Target, the TonB C-terminal domain-containing protein from Microvirga: MFVLMGAIPAQALSKSEKTALVGILVAQIARCYSPAPGQTEAAIIKLHLERNGSVADLQVLEPQPNSETNQAVIQAAERAIRRCAHFEIPAKFGASYDLWKRVTIQLGR

Starting nanobody, numbered sequentially along its chain: DVQLVESGGGLVQPGGSLRLSCAASESIAGIPLMAWYRQGPGEQRELVAVISSKGVRHYADSVKGRFTISRDNAKNMVYLLMSNLRPEDTAVYYCNRLLGGPWGQGTQVTVSS

Computed backbone of the complex, before any changes:
């Protein structure tokens, strides 16, 4: 017997809903984030979030870890996400998970 | 109500650069999230970039790598540095707090060859 597993269609977010979601994520990260000492460049990170708001994966896209200064910037970004650990995502965004499961954030400058 | 005055728009060729400015009538130091939006002809206003008071930023996919948002709390200014401009960047640009109150007049950016 085959069970038909229907795909749940992704729901589009309005522009105002996307803006609210961005605000929720940026504000929560801002409470955890401290810049690295001597930081002059941004860290650009890509997050993969679980449906419950936990971080499934973190990728630091910039800078490259080719100096102690850059390594400190990367560590500050990683520390910020580890401190936040879990993002509170309002339930109304659950049907739109495919739209927010991957997000790119710039930290610092 | 905080009043916001956008400036710095203009006509520019593709590949060009502009720096938009947003002057606030009151201190922005206590405003957690400031943003730039844009509205193209016949389009809905859309978020372009947001910046927190701590320098955490997010950009729309269409502008990542080309636009930089910044804020100067001492001068009550928010900026949008736009580079490598494309015709699809043509819009009226607005500054506001994220999910904020009344809109200013905006500043027109036109990218045309």
């Amino acid at each position: 017997m085959f069970v038909l597993m229907g795909a749940i269609p992704a729901q589009a977010l309005s522009k105002s809903e996307k803006t609210a979601l961005v605000g929720i994520l940026v504000a929560q990260i801002a409470r955890c984030y401290s810049p690295a000492p001597g930081q002059t460049e941004a860290a650009i990170i890509k997050l993969h979030l679980e449906r419950n708001g936990s971080v499934a994966d973190l990728q630091v896209l910039e800078p490259q870890p080719n100096s102690e200064t850059n390594q400190a910037v990367i560590q500050a970004a990683e520390r910020a996400i580890r401190r936040c650990a879990h993002f509170e995502i309002p339930a109304k965004f659950g049907a739109s998970y495919d739209l927010w499961k991957r997000v790119t954030i710039q930290l610092g400058r | 109500d905080v009043q916001l005055v956008e400036s710095g728009g203009g006509l520019v060729q593709p590949g060009g650069s502009l720096r938009l400015s947003c002057a606030a009538s009151e201190s922005i130091a206590g405003i957690p999230l400031m943003a730039w939006y844009r509205q193209g002809p016949g389009e809905q206003r859309e978020l372009v970039a947001v910046i927190s008071s701590k320098g955490v930023r997010h950009y729309a996919d269409s502008v990542k790598g080309r636009f930089t948002i910044s804020r100067d709390n001492a001068k009550n200014m928010v900026y949008l540095l736009m580079s490598n401009l494309r015709p699809e960047d043509t819009a009226v640009y607005y500054c506001n707090r994220l999910l904020g109150g009344p809109w200013g007049q905006g500043t027109q950016v036109t990218v045309s060859s």

All structures and binding effects here are computed rather than measured, and they could be mistaken.

## Candidate 1: G55H

In predicted binding, G55H loses to the current lead, which at this point is the starting nanobody. The binder's G55, in CDR2, forms a backbone-to-backbone hydrogen bond with the target's G108. With histidine, the binder docks differently and H55 merely grazes the target's R31. Glycine allows backbone shapes that other residues resist, which may matter here.

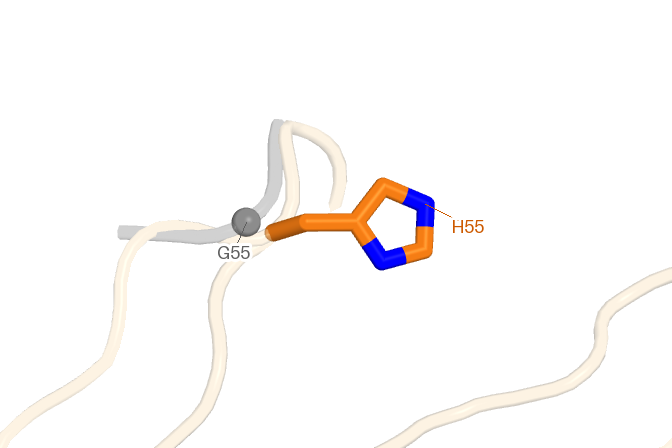
G55H, with no target residue near enough to draw; close-ups show old side chains in gray, new ones in orange and target residues in blue. Each close-up shows one of several predicted models, with close polar atoms joined by dashes; the description keeps to bonds found in a majority of the models.

## Candidate 2: L33F

After L33F, the binder is predicted to hold the target far more loosely than the current lead does. L33, in CDR1, rests against G23 and V26 on a target helix. With phenylalanine, no reliable binding arrangement emerges. Glycine leaves a shallow patch on a helix, and a rigid ring may fit it less well than leucine.

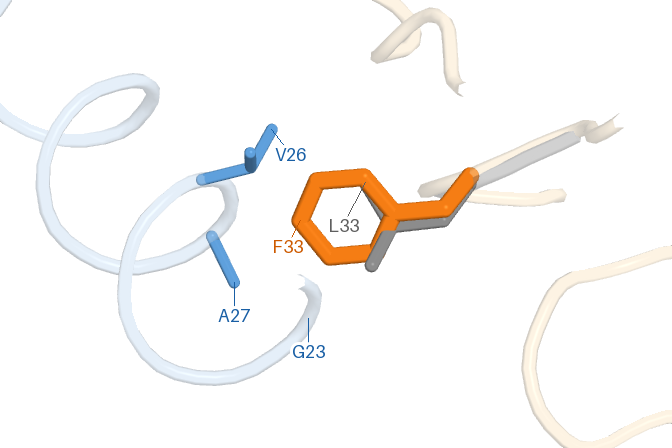
L33F beside the target's G23, V26 and A27.

## Candidate 3: L33D/Y59L

The predicted affinity of L33D/Y59L trails far behind the current lead's, and the complex cannot be placed with confidence. Aspartate brings a charge to the nonpolar patch at the target's G23 and V26, a plausible cost. However, the binder's Y59, a CDR2 residue that only brushes the target's Q106, changes too, so neither edit can be singled out.

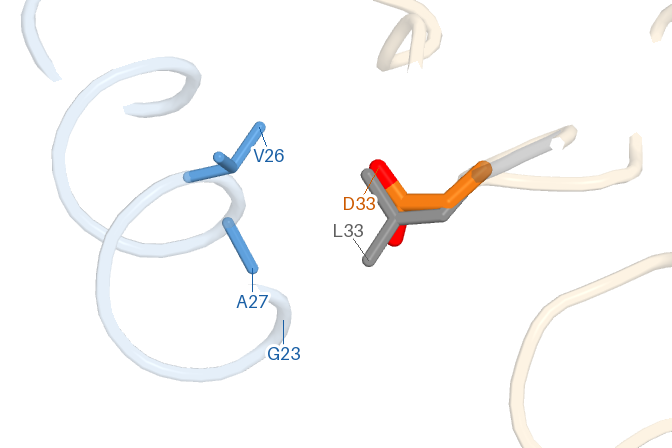
L33D beside the target's G23, V26 and A27.

## Candidate 4: G55A/V56P

Against the current lead, G55A/V56P is at a large predicted disadvantage, with no dependable docking. The binder's V56, in CDR2, nestles among the target's V26, I29, A30, Y33 and L107, a hydrophobic site between helix and strand. Proline restricts the backbone just as alanine removes the neighbouring glycine's freedom, so either could distort the loop.

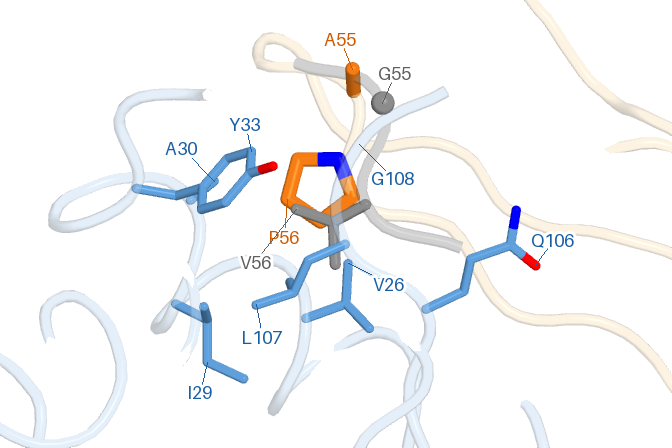
G55A/V56P with the target's V26, I29, A30, Y33 and Q106 to G108.

## Candidate 5: Y59M

With Y59M, the modelled grip is tighter than the current lead's. Where tyrosine only brushed the target's strand residue Q106, methionine packs against it, perhaps because a flexible chain settles there more easily than a ring. The binder's framework Y37 loses contact with the target's T19, but the balance is favorable, and Y59M is carried forward.

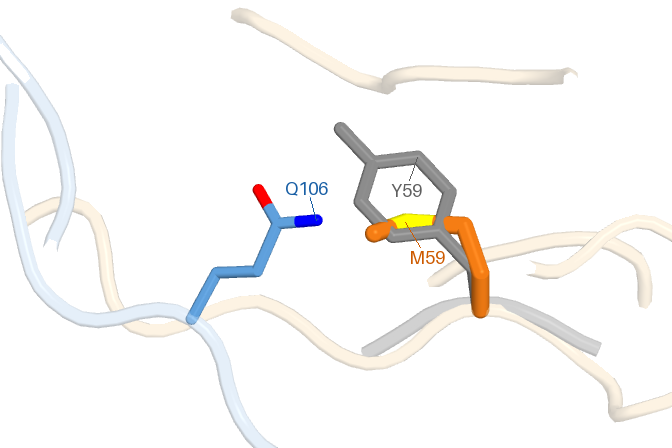
Y59M beside the target's Q106.

## Candidate 6: G55Q/L99N

Computed affinity for G55Q/L99N falls far short of the current lead's, and the binder finds no convincing position. L99, in CDR3, normally covers T19 and A20 on the target helix. Asparagine offers less nonpolar surface there, but the simultaneous loss of the binder's G55 could explain the result by itself.

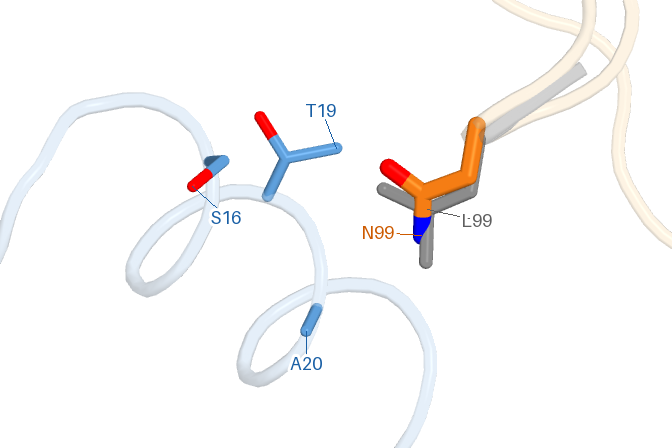
L99N near the target's S16, T19 and A20.

## Candidate 7: V56I/L99D

Between V56I/L99D and the current lead, predicted binding favors the lead. The binder adopts another orientation: I56 leaves valine's hydrophobic site for the target's I24 and Q28, while D99 meets the target's K92 and F93 instead of T19 and A20. Extra bulk at 56, charge at 99, or both may unsettle the original fit.

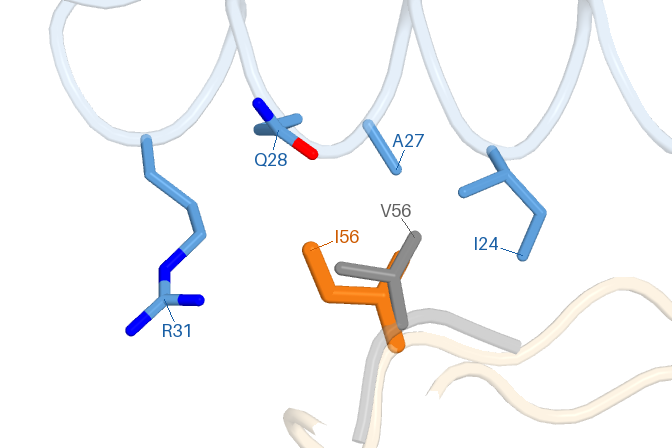
V56I with the target's I24, A27, Q28 and R31.

## Candidate 8: R57S

After R57S, the binder is expected to hold on much more weakly than the current lead. R57, in CDR2, packs against the target's Q106, pairs with it backbone to backbone, and hydrogen-bonds to the backbone of the target's R109. S57 just skims the target's I24. As the binder shifts, its Q44, L47 and M59 lose their contacts with the target's K15, V22 and Q106, respectively. Serine has the same backbone groups, so a long side chain probably helps keep the strand pairing in place.

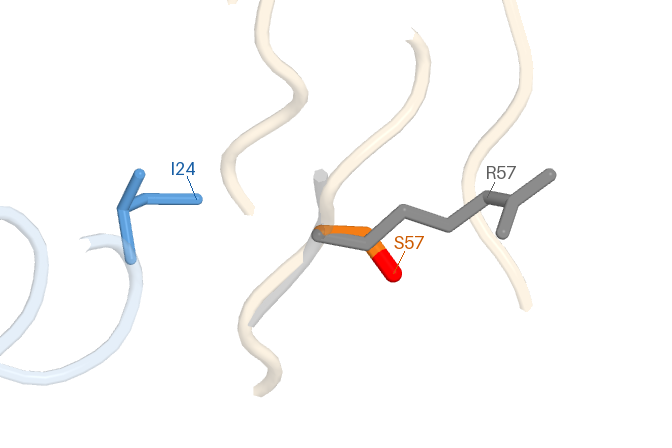
R57S near the target's I24.

## Candidate 9: L33M

The affinity predicted for L33M lies far below the current lead's. Leucine's packing on the target's G23 and V26 gives way to an uncertain complex. Methionine is hydrophobic and similar in size, so this result, together with L33F, suggests that leucine's branched shape matters.

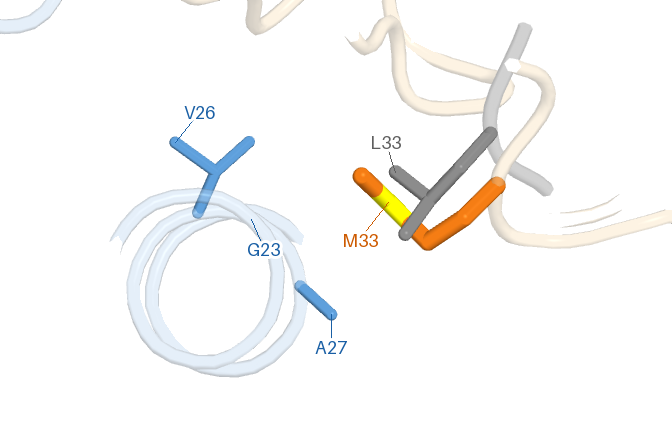
L33M beside the target's G23, V26 and A27.

## Candidate 10: M59R/L98T

For M59R/L98T versus the current lead, the predicted advantage goes to the lead by a wide margin. The binder's M59 packs on the target's Q106, and its CDR3 residue L98 on the target's T19. The edits make both positions more polar, and no trustworthy docking remains. Their separate costs are unknown.

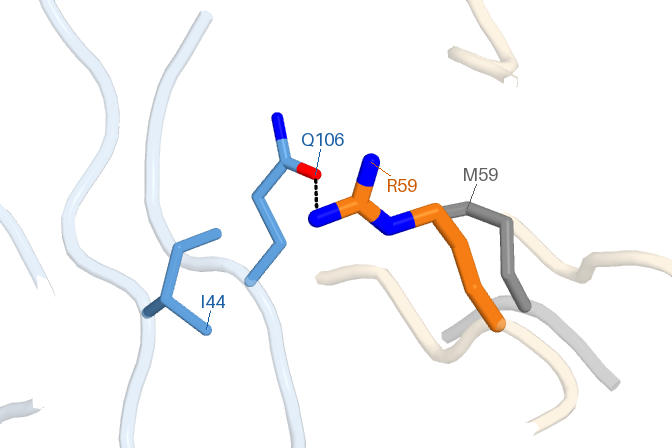
M59R with the target's I44 and Q106.

## Candidate 11: G55W

G55W leaves the binder with a far looser predicted hold than the current lead's, and no well-defined placement. The largest side chain now occupies the spot where glycine bonds to the backbone of the target's G108. As with histidine, crowding or backbone strain is a likely cause.

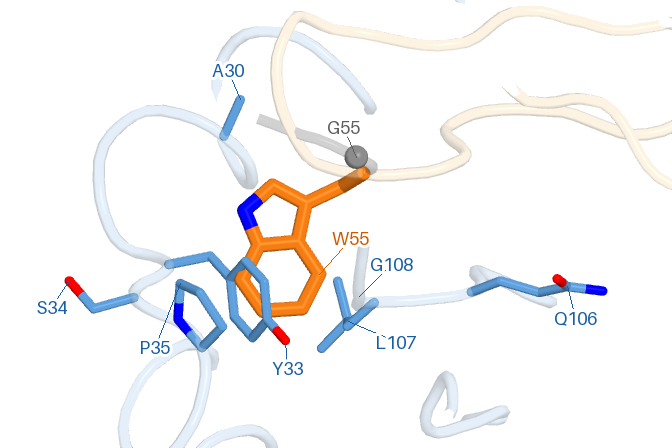
G55W with the target's A30, Y33 to P35 and Q106 to G108.

## Candidate 12: K54Y/G55S

The modelled affinity of K54Y/G55S lags far behind the current lead's, and its docking is unresolved. The binder's K54, in CDR2, lightly touches the target's A30, Y33 and G108. Tyrosine adds a bulky ring there while serine displaces the glycine next door. The result fits a need for G55, though the paired edit cannot establish that even serine is too much.

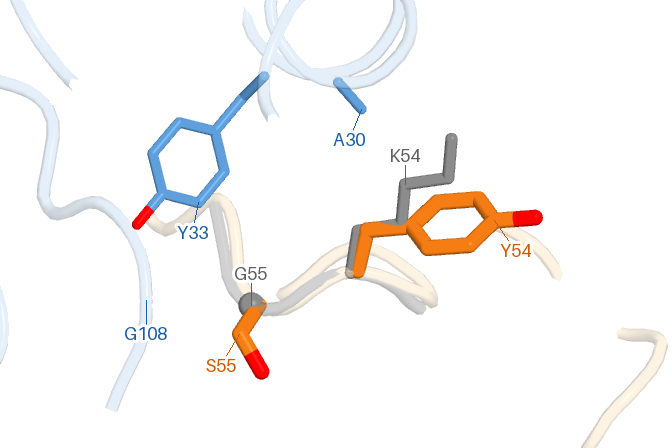
K54Y/G55S with the target's A30, Y33 and G108.

## Candidate 13: S52V

Set against the current lead, S52V does far worse in predicted binding. The binder's S52, in CDR2, sits at the edge of contact with the target's V26 and A30. Valine might seem suited to those nonpolar neighbours, yet no credible complex forms. The contacts do not explain this; branching close to the backbone may disturb the loop.

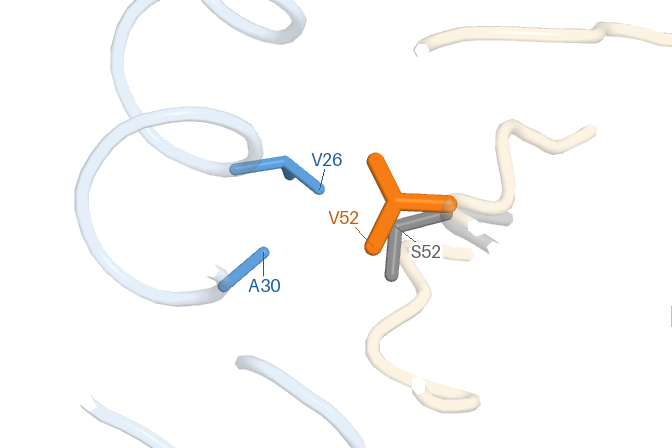
S52V beside the target's V26 and A30.

## Candidate 14: R57K/H58F

After R57K/H58F, the binder is predicted to grip more tightly than the current lead. K57 keeps arginine's backbone pairing and packing with the target's Q106, though not the bond to R109 in this model. The binder's H58, also in CDR2, packs on the target's V22 and hydrogen-bonds to the backbone of T104; F58 gives up that bond and packs on both V22 and I105. The binder's M59 also loses its packing on Q106. A nonpolar ring plausibly suits the gap between helix and strand, but the gain belongs to the pair, and both edits are kept.

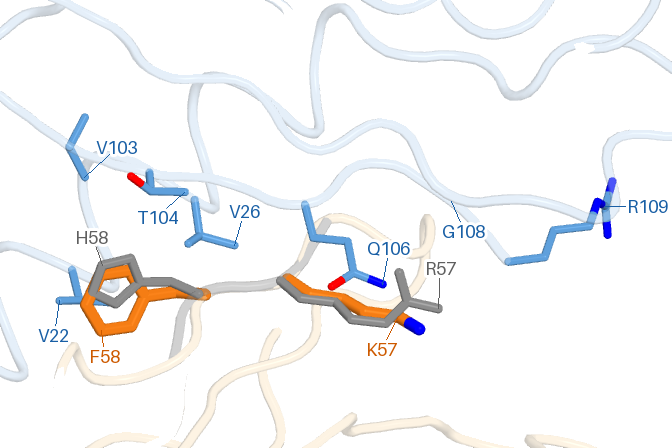
R57K/H58F with the target's V22, V26, V103, T104, Q106, G108 and R109.

## Candidate 15: V56H

The computed affinity of V56H is far weaker than the current lead's, with no settled binding mode. This edit isolates position 56, where valine fills the site lined by the target's V26, I29, A30, Y33 and L107. Histidine is larger and more polar, and probably fits neither the space nor its chemistry.

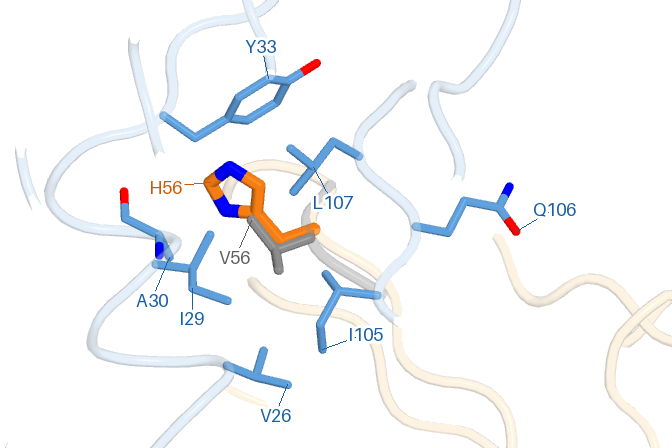
V56H with the target's V26, I29, A30, Y33 and I105 to L107.

## Candidate 16: K54L

Comparing K54L with the current lead, the prediction strongly favors the lead. The binder's K54 now packs on the target's A30, whereas the leucine variant cannot be docked reliably. That modest contact hardly explains so large a loss. Lysine may suit a partly exposed spot, laying its carbon chain on the target with its charge in water.

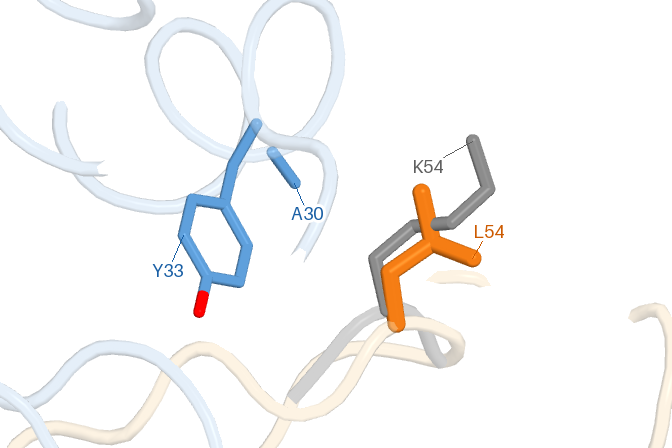
K54L beside the target's A30 and Y33.

## Candidate 17: F58V

With F58V, the binder's modelled hold is looser than the current lead's. Valine still touches the target's V22 and I105, and adds V26. Touching more residues need not mean packing better: the phenyl ring presumably fills this space more completely.

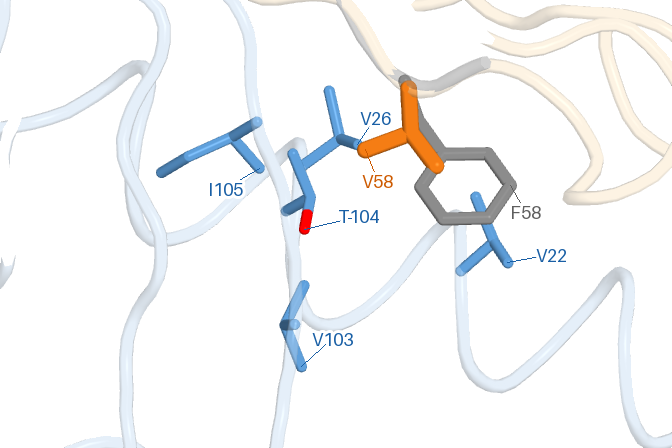
F58V with the target's V22, V26 and V103 to I105.

## Candidate 18: S52H

The predicted affinity conferred by S52H exceeds that of the current lead. Histidine packs against the target's V26 and A30, which serine scarcely reached, and the binder's L99 gains contact with the target's S16. Since valine fared poorly here, shape seems more important than hydrophobicity: a flat ring set farther from the backbone can lie along the helix. S52H is kept.

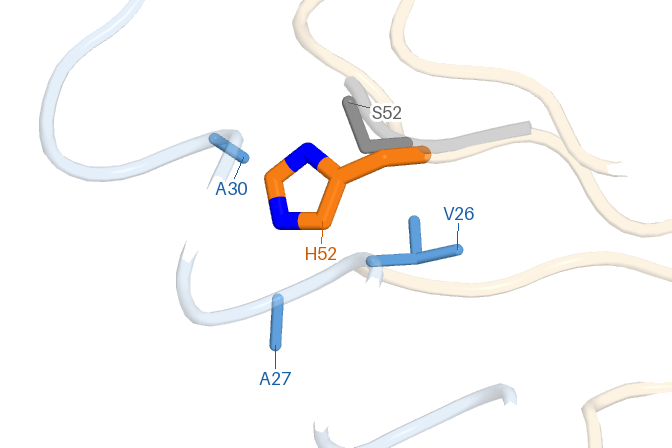
S52H beside the target's V26, A27 and A30.

## What the target wants

The best design overall carries S52H/R57K/H58F/Y59M and is predicted, with a confidently modelled interface, to bind far better than the starting nanobody: DVQLVESGGGLVQPGGSLRLSCAASESIAGIPLMAWYRQGPGEQRELVAVIHSKGVKFMADSVKGRFTISRDNAKNMVYLLMSNLRPEDTAVYYCNRLLGGPWGQGTQVTVSS

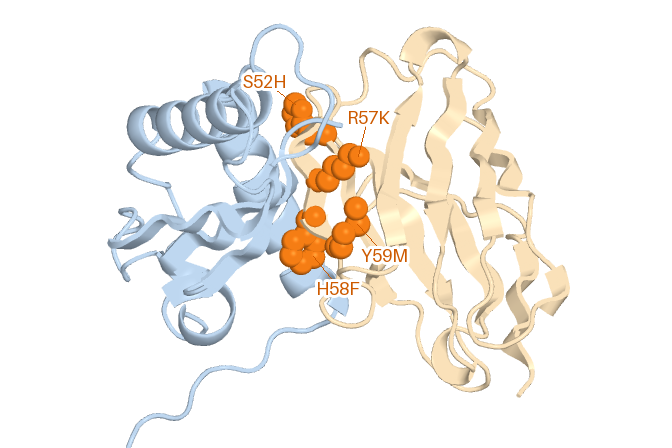
The whole final complex, with the target in pale blue, the binder in pale orange and side chains that differ from the start as orange spheres.

The predictions favor an interface built around CDR2. The binder's G55 and K57 pair with the backbone of the target's G108 and Q106, and K57 also reaches the backbone of R109 in the final model. This stretch appears to need glycine at 55, compact hydrophobic valine at 56 and a long side chain at 57. Around it, the models prefer histidine at 52 against the target's V26 and A30, lysine at 54, and phenylalanine at 58 against the target's V22 and I105. Methionine at 59 helped when introduced, although its contact does not persist.

Along the target helix, the predictions favor keeping the binder's L33 on G23 and V26. The binder's L98 and L99 cover the target's T19 and are worth retaining, though each was changed only alongside another edit. The framework contributes too, in contacts left untested: the binder's E46 forms a salt bridge with the target's K15, and its L47 lies on the target's T19 and V22.

The predictions argue against replacing glycine at binder position 55, putting a polar ring at 56, or shrinking 57 or 58. They also discourage treating hydrophobic residues as interchangeable or as automatic improvements, since phenylalanine or methionine at 33, valine at 52 and leucine at 54 all sharply weaken modelled binding.